# Fitting an antibody to a bacterial transcriptional accessory protein

How does a binder hold a surface where acidic and basic side chains sit beside nonpolar ones, mostly on loops? It has to suit each charge, cover the greasy atoms and replace the hydrogen bonds that buried groups once made with water. That is the problem posed to an antibody Fv by this site on a bacterial transcriptional accessory protein.

Target sequence: MNEKNQPQPQNLKVEVPNEEGFIKYSNFVIVSHSPEELVIDFARIMPGQEGAKVVSRIVMTPKNAKMFMKALENNIENFEKKFGDIALPDNVGFNTPGGVIQ

Starting antibody: VH: QITLKESGPTLVKPTQTLTLTCTVSGFSLTDHSVNWIRQPPGKALEWLGVIYSSGGTDYNAAFMSRLTITKDNSKNQVVLTMNNMDPVDTATYYCARLDFDSDDDPEAYWGQGTLVTVSS VL: DIQMTQSPSSLSASVGDRVTITCKASQDVYEFLAWYQQKPGKAPKLLIYDADDRATGVPDRFSGSGYGTDFTFTISSLQPEDIATYFCQQYFDGPFTFGQGTKLEIK

The predicted pose of the binder on its target:
């Protein structure tokens, strides 16, 4: 409740590093949790390479992870308004490396 | 001492099927992928495809209709089969292990290559 | 397919010169770019991977930079043994594609 009364981002300065290696490519995601944390593993599968490699692990509180989910959903809806619907596979699974997150 | 070595015919007539064997040493085909790549004389390298440790394959779409890669893990052999050869397929053919995602020691291991000439 | 365009196609330089070769991808390949050295009659040798990381045993005079679509390979002080053809390769998406190469000669 309190956080939703915070001023809009123009009072929050956001700085993005421009150093090499800061930006990571990811083409699938593994999500796991404990009672206190959600862990988001951003991983990649590359052609000709064996297996998947986690390139970034992000830990969030359950509340922050839920807020992230909603922000992502809204941004994807805006993307689809501008550029058309994103086609997804009919079955989206989560239990194997390389999943259906593509 | 990781090595790959291509073997097979050096002269093939148009329309014939090319079969090349890559014999590997110093690593297991159950642990690593092997790529096939060719280089026409004086031209850029062309990736043909890969066979994964699992036995799955990916092929360059330009060659997919006439290209097959198989392996025998126990013999340390990877086999390239290319149907319907044409003089434009004249090239040096390489097998290679390309480990760009290795945290410990990213490596590229190439065979010496074998020149295959396609002519009448 | 992702096309890799290399510039220049040939280059002549003196021992001790700084040499720069560029590679441009037709679409974003992030950091997934390698640089190779190929001497006549030999298989390619990996010099740089992930755009800017030197492979094991590669001398410090070889370096790479870039991200996305524009990449640069540099030899800081050319040595006589560096006569070769140099080319880039993207490994972001299949099929892997290679630059046409830059033939480097010593004056």
């Amino acid at each position: 409740m309190n956080e939703k009364n915070q001023p809009q981002p123009q009072n929050l300065k956001v700085e993005v590093p421009n150093e090499e290696g800061f930006i990571k490519y990811s083409n699938f995601v593994i999500v796991s949790h404990s009672p206190e944390e959600l862990v988001i593993d951003f991983a990649r599968i590359m052609p000709g390479q064996e297996g998947a490699k986690v390139v970034s692990r992000i830990v969030m509180t359950p509340k922050n992870a839920k807020m992230f989910m909603k922000a992502l959903e809204n941004n994807i809806e805006n993307f689809e308004k501008k550029f058309g619907d994103i086609a997804l596979p009919d079955n989206v699974g989560f239990n194997t490396p390389g999943g259906v997150i593509q | 001492q990781i090595t790959l070595k291509e073997s097979g015919p050096t002269l093939v007539k148009p329309t014939q099927t090319l079969t090349l064997t890559c014999t590997v040493s110093g690593f297991s085909l159950t642990d690593h992928s092997v790529n096939w790549i060719r280089q026409p004389p004086g031209k850029a390298l062309e990736w043909l495809g890969v066979i994964y440790s699992s036995g799955g394959t990916d092929y360059n779409a330009a060659f997919m209709s006439r290209l097959t890669i198989t392996k025998d893990n126990s013999k340390n052999q990877v086999v390239l089969t290319m149907n319907n050869m044409d003089p434009v397929d004249t090239a040096t053919y390489y097998c290679a292990r390309l480990d760009f995602d290795s945290d410990d020691d990213p490596e590229a291991y190439w065979g010496q290559g074998t020149l295959v000439t396609v002519s009448s | 397919d992702i096309q890799m365009t290399q510039s220049p196609s040939s280059l002549s330089a003196s021992v001790g010169d700084r040499v720069t070769i560029t590679c441009k991808a037709s679409q974003d390949v992030y950091e997934f770019l390698a640089w190779y050295q190929q001497k006549p009659g030999k298989a390619p040798k990996l010099l740089i991977y992930d755009a800017d990381d030197r492979a094991t045993g590669v001398p410090d005079r070889f370096s790479g930079s870039g991200y996305g679509t524009d990449f640069t390979f540099t030899i800081s002080s050319l040595q006589p043994e560096d006569i070769a053809t140099y080319f880039c390769q993207q490994y972001f998406d299949g099929p892997f594609t290679f630059g046409q190469g830059t033939k480097l000669e010593i004056k």

Every structure and binding effect described here is a computational prediction, not a measurement. Antibody residues carry H: for the heavy chain or L: for the light chain, target residues have no prefix, and numbering is sequential along each chain.

## Step 1: H:F100G + L:F32I

H:F100 in CDR-H3 makes a backbone hydrogen bond to Q49, while L:F32 in CDR-L1 rests against Y25, R44 and M46. What does H:F100G + L:F32I do to the bound state?

Its predicted stability is essentially unaltered, so the starting design stays. Isoleucine keeps R44 and M46 but loses Y25, and glycine makes no lasting contact. Heavy-chain backbone bonds to Q49 and E50 disappear, and H:D99 comes near the like-charged E50. Meanwhile L:E31 gains contact with K24 and a hydrogen bond to the Y25 backbone, which may compensate.

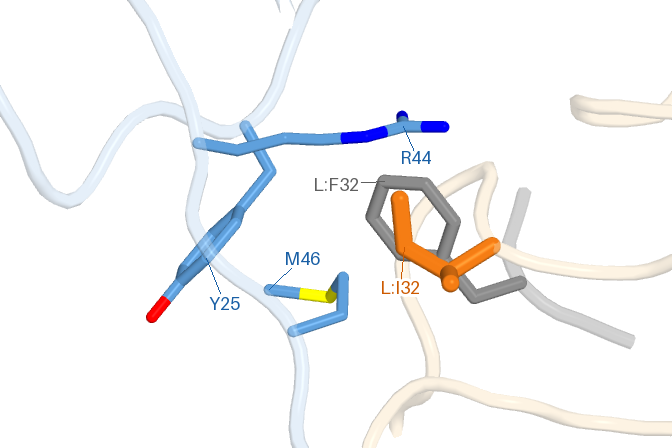
L:F32I is shown beside Y25, R44 and M46, with the old side chain gray, the new one orange and target residues blue. The close-ups each come from a single predicted structure, whose polar contacts are dashed; the text follows the consensus of the predictions, so the two can differ.

## Step 2: H:Y52V

H:Y52 in CDR-H2 lies against G48 and hydrogen-bonds to its backbone. Does H:Y52V make the association less stable?

Yes, it is predicted to be less stable, and the swap is dropped. Valine lacks tyrosine's reach and hydroxyl, but the variant cannot be placed reliably on the target, so its contacts and the cause remain uncertain.

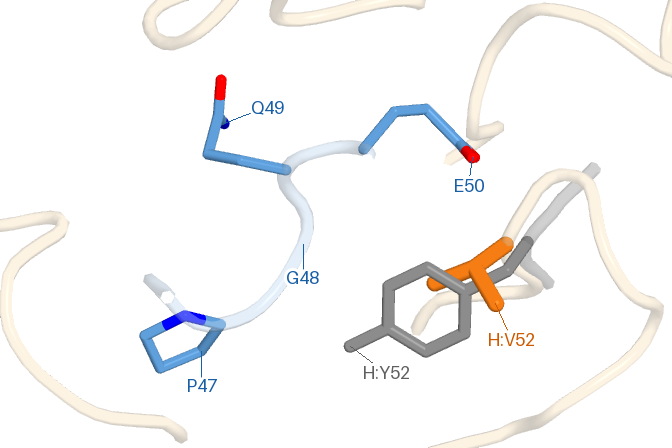
H:Y52V is laid onto the earlier design's pose, near P47, G48, Q49 and E50.

## Step 3: L:F32I + L:D52T

L:F32 touches Y25, R44 and M46, and L:D52 in CDR-L2 sits close to another acid, E20. How does L:F32I + L:D52T fare against the best design so far?

It fares far better in the prediction, and both swaps are carried forward. Isoleucine keeps the ring's partners, and neutral threonine settles against E20. H:F100 gains packing with Q49, H:D101 with K53 and L:E31 with K24, although H:V50 leaves G48. Relief of repulsion between the acids is a plausible reason, but neither swap is tested alone.

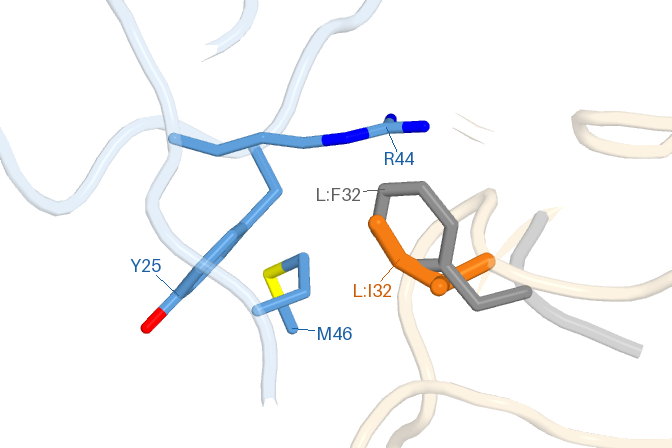
L:F32I is shown with Y25, R44 and M46.

## Step 4: H:L98A

H:L98 in CDR-H3 bonds to Q49 through its backbone. Would H:L98A disrupt binding?

No, predicted binding looks undisturbed, and with no gain the leucine stays. Alanine makes the same hydrogen bond, which suggests that the main chain does the interface work here.

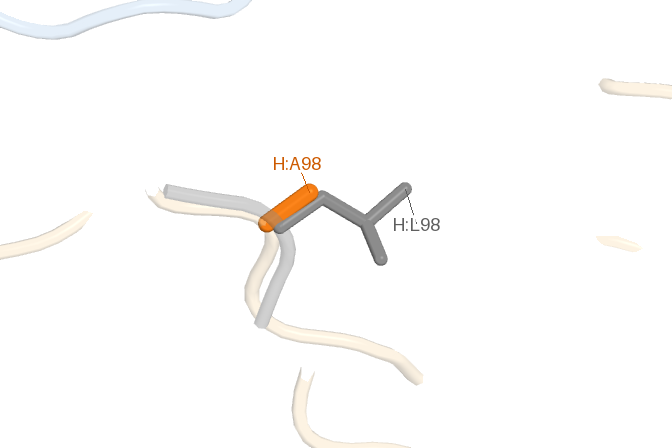
H:L98A is shown with no target residue near enough to draw.

## Step 5: H:S33V + L:T52S

H:S33 in CDR-H1 touches E50 and hydrogen-bonds to it through backbone and side chain, while L:T52 rests on E20. How does H:S33V + L:T52S affect the bound state?

The modelled bound state is stabilised, and this becomes the best design so far. Valine lies against E50 without those hydrogen bonds, and serine still meets E20. Valine may fit the nonpolar stem of E50 well, or the smaller serine may sit more easily by E20. Their contributions cannot be separated.

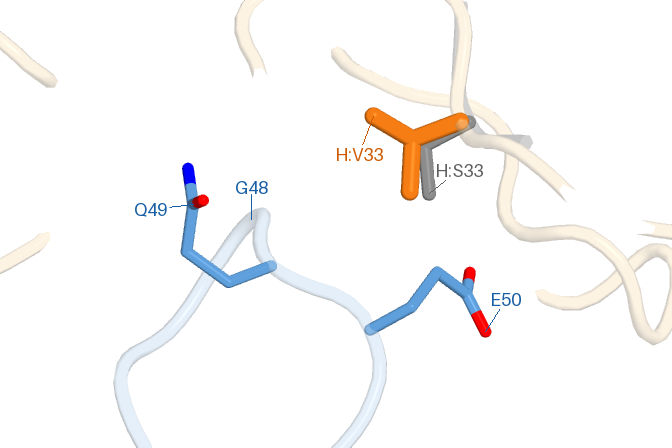
H:S33V is shown with G48, Q49 and E50.

## Step 6: H:V33F + L:F92W

H:V33 contacts E50, and L:F92 in CDR-L3 covers Y25 and M46. Does H:V33F + L:F92W make the association less stable?

Yes, it is predicted to be far less stable, and neither swap is kept. Tryptophan retains Y25 and M46, while the new phenylalanine spreads across G48, Q49 and E50. H:Y52 loses its hold on G48, and H:S53 its backbone bond to E50. The ring at H:33 may crowd CDR-H2 off this loop, though tryptophan could share the blame.

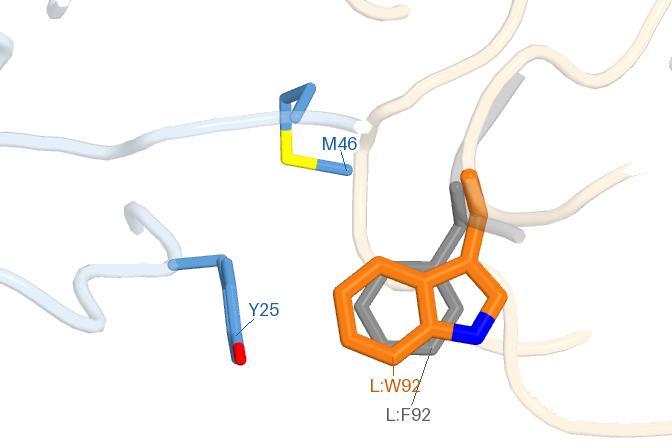
L:F92W is shown with Y25 and M46.

## Step 7: H:Y52P + L:D93S

H:Y52 now lies against G48 and E50 and bonds to the G48 backbone, while L:D93 in CDR-L3 only grazes P47. How does H:Y52P + L:D93S compare with the best design so far?

It is predicted to fare about equally and is not adopted. Proline just brushes E50, and serine has no persistent partner. The tyrosine's contacts seem dispensable in this design, unless the light-chain swap offsets their loss.

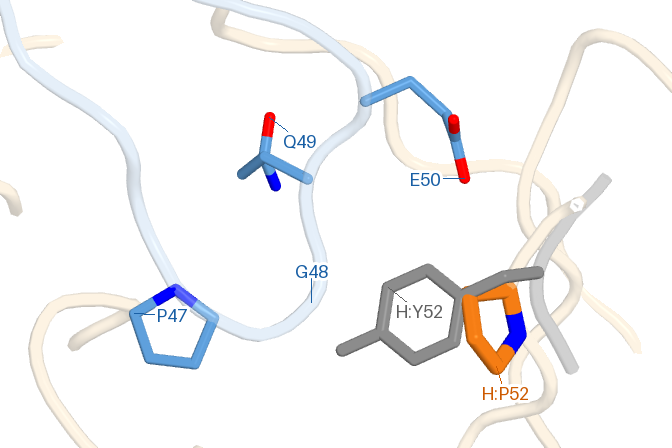
H:Y52P is shown with P47, G48, Q49 and E50.

## Step 8: H:D103T + L:D50Y

H:D103 in CDR-H3, paired with K53 in the starting design, now has no lasting contact. L:D50 in CDR-L2 forms salt bridges with R44 and K53. Would H:D103T + L:D50Y disrupt binding?

Yes, predicted binding weakens, so both aspartates stay. Threonine remains unengaged. Tyrosine touches and hydrogen-bonds to R44, but the salt bridges are gone, and L:I32 loses Y25 and R44. Removing an acid from beside these basic residues is a likely cost, perhaps compounded by the ring's bulk.

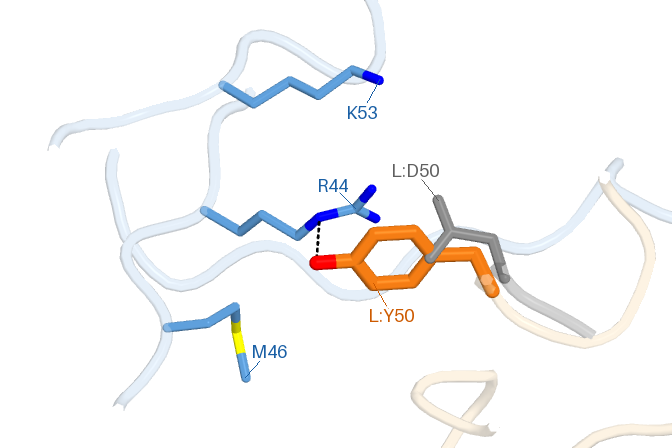
L:D50Y is shown with R44, M46 and K53.

## Step 9: H:Y52N

H:Y52 supplies a hydrogen bond to the G48 backbone and contact with G48 and E50. What is the impact of H:Y52N on the bound state?

Its computed stability hardly changes, and tyrosine is retained. Asparagine only skims E50, so this lone swap suggests that the ring is not essential. The contacts do not explain why valine does worse in step 2, though that swap is made in a different background.

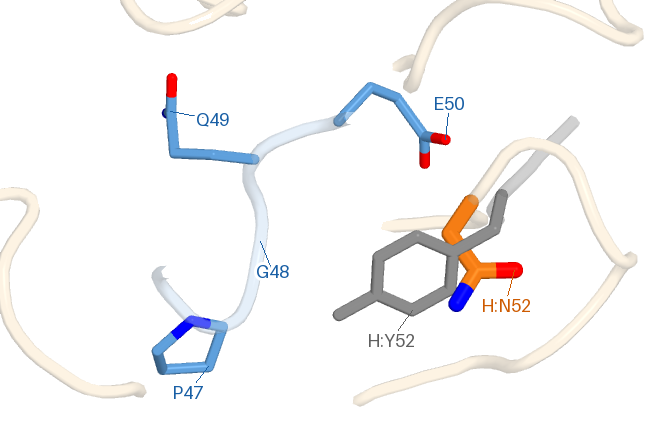
H:Y52N is shown with P47, G48, Q49 and E50.

## Step 10: L:F92Y

The ring of L:F92 sits against Y25 and M46. Does L:F92Y make the association less stable?

No, predicted stability is about the same, and phenylalanine stays. Tyrosine meets the same residues, so the shared ring probably does the work and the hydroxyl adds little.

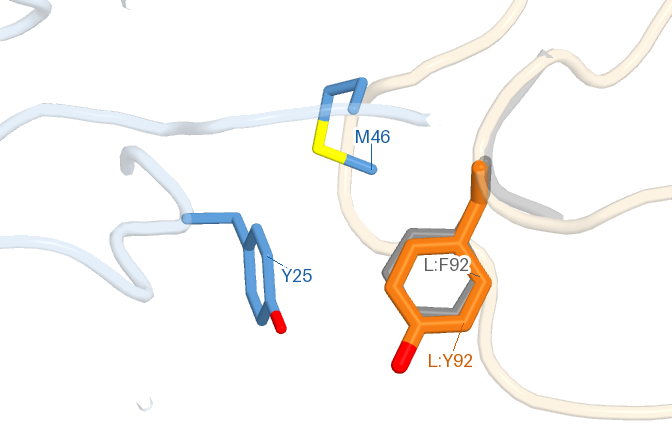
L:F92Y is shown with Y25 and M46.

## Step 11: H:S53N + L:D50S

H:S53 in CDR-H2 holds E50 through backbone and side-chain hydrogen bonds, and L:D50 pairs with R44 and K53. How does H:S53N + L:D50S fare beside the best design so far?

It fares far worse in the prediction and is set aside. Asparagine has no steady hold on the target, and the new serine offers only a hydrogen bond to R44. Packing is also lost between H:Y52 and G48, H:F100 and Q49, and L:S52 and E20. Weakening polar anchors on both chains at once may loosen the wider interface.

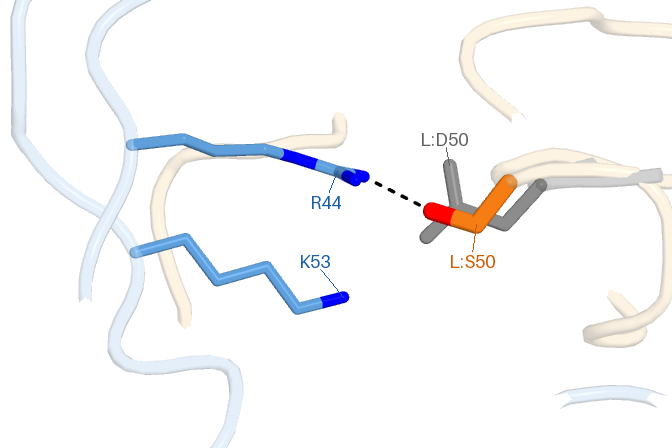
L:D50S is shown with R44 and K53.

## Step 12: H:V33A + H:D101M

H:V33 rests on E50. H:D101 in CDR-H3 forms a salt bridge with R44, bonds to Q49 through its backbone and touches Q49 and K53. Would H:V33A + H:D101M disrupt binding?

Yes, binding is expected to weaken, and the swaps are dropped. Alanine trades packing for a backbone bond to E50. Methionine touches R44, M46, Q49, A52 and K53 but loses the salt bridge and backbone bond. Broader contact may be a poor substitute for charge pairing, though losing valine could also matter.

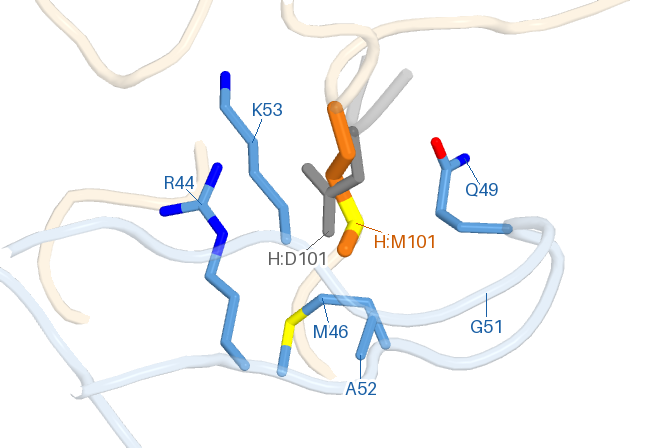
H:D101M is shown with R44, M46, Q49, G51, A52 and K53.

## Step 13: H:Y52S + H:S53R

These CDR-H2 neighbours hold the same target loop, H:Y52 at G48 and E50, and H:S53 through hydrogen bonds to E50. What does H:Y52S + H:S53R do to the bound state?

The modelled bound state is greatly destabilised, so neither swap is kept. Serine finds no lasting partner, and arginine merely grazes E50 despite its opposite charge. Since this design tolerates losing tyrosine in steps 7 and 9, the lost H:S53 bonds are the likelier cause, although that swap is not isolated.

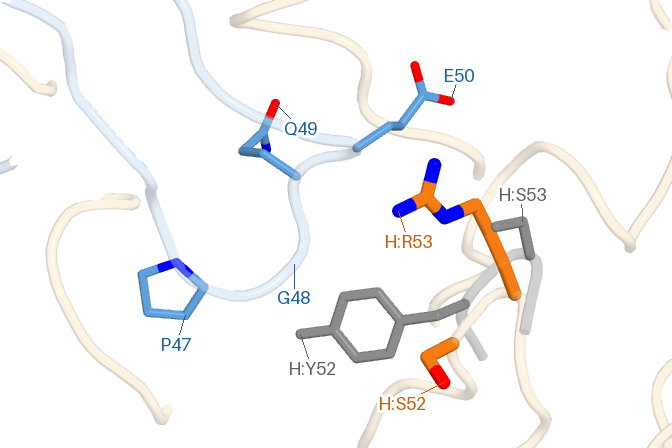
H:Y52S + H:S53R is shown with P47, G48, Q49 and E50.

## Step 14: H:D101Y + L:S52R

H:D101 pairs with R44, bonds to Q49 and touches K53, while L:S52 lies against E20. Does H:D101Y + L:S52R make the association less stable?

Yes, computed stability falls, and the best design so far stands. Tyrosine contacts R44, M46, Q49 and K53 without the aspartate's salt bridge or backbone bond. Arginine touches E20 and G21 but forms no salt bridge, and framework residues L:S65 and L:G66 lose E20. Either the missing acid or crowding around E20 could account for the decline.

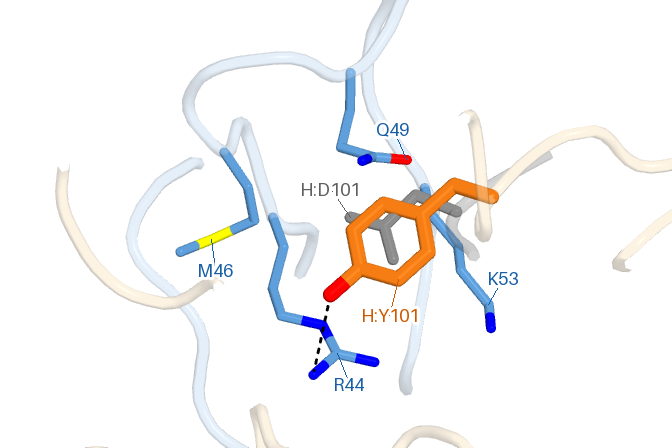
H:D101Y is shown with R44, M46, Q49 and K53.

## Step 15: L:G94L

L:G94 in CDR-L3 scarcely reaches P47. How does L:G94L fare against the best design so far?

It is predicted to fare better, and the swap is kept. Leucine lies against P47 and G48, while nearby L:F96 gives up its contact with P47. The gain belongs to this swap, probably because a nonpolar side chain covers a stretch of loop that glycine cannot.

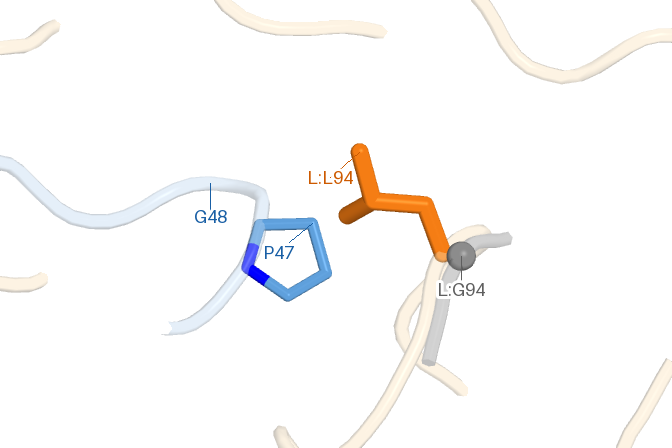
L:G94L is shown with P47 and G48.

## Which design is best overall?

The design from step 15 is predicted to bind far better than the start, and its interface is modelled with confidence. It carries H:S33V + L:F32I + L:D52S + L:G94L.

Final antibody: VH: QITLKESGPTLVKPTQTLTLTCTVSGFSLTDHVVNWIRQPPGKALEWLGVIYSSGGTDYNAAFMSRLTITKDNSKNQVVLTMNNMDPVDTATYYCARLDFDSDDDPEAYWGQGTLVTVSS VL: DIQMTQSPSSLSASVGDRVTITCKASQDVYEILAWYQQKPGKAPKLLIYDASDRATGVPDRFSGSGYGTDFTFTISSLQPEDIATYFCQQYFDLPFTFGQGTKLEIK

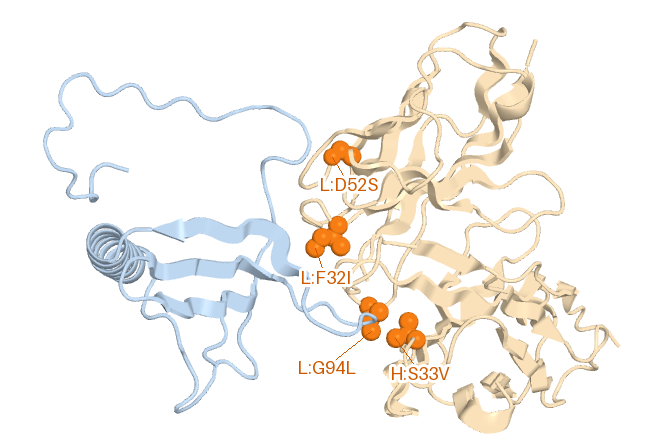
The whole final complex is shown with the target pale blue, the binder pale orange and side chains that differ from the start as orange spheres.

## What does this target want from a binder?

The predictions favor acids facing the basic strand residues: L:D50 pairs with R44 and K53, and H:D101 and L:E31 with R44. Beside the acidic E20, they favor a small, neutral serine or threonine at L:52.

Along the loop from P47 to E50, they favor leucine at L:94 over P47 and G48, with valine at H:33 and a hydrogen-bonding serine at H:53 meeting E50. The CDR-H3 backbone holds Q49. Y25 and M46 are covered by isoleucine at L:32 and phenylalanine or tyrosine at L:92. There is some freedom at H:98, which accepts alanine, and at H:52, which accepts asparagine, although valine there fares worse in the starting design.

The predictions argue against replacing L:D50, H:D101 or H:S53, against bulk at H:33, and against aspartate or arginine at L:52, though each warning rests on paired swaps. Overall, they favor matched charges and a close fit over simply touching more of the target.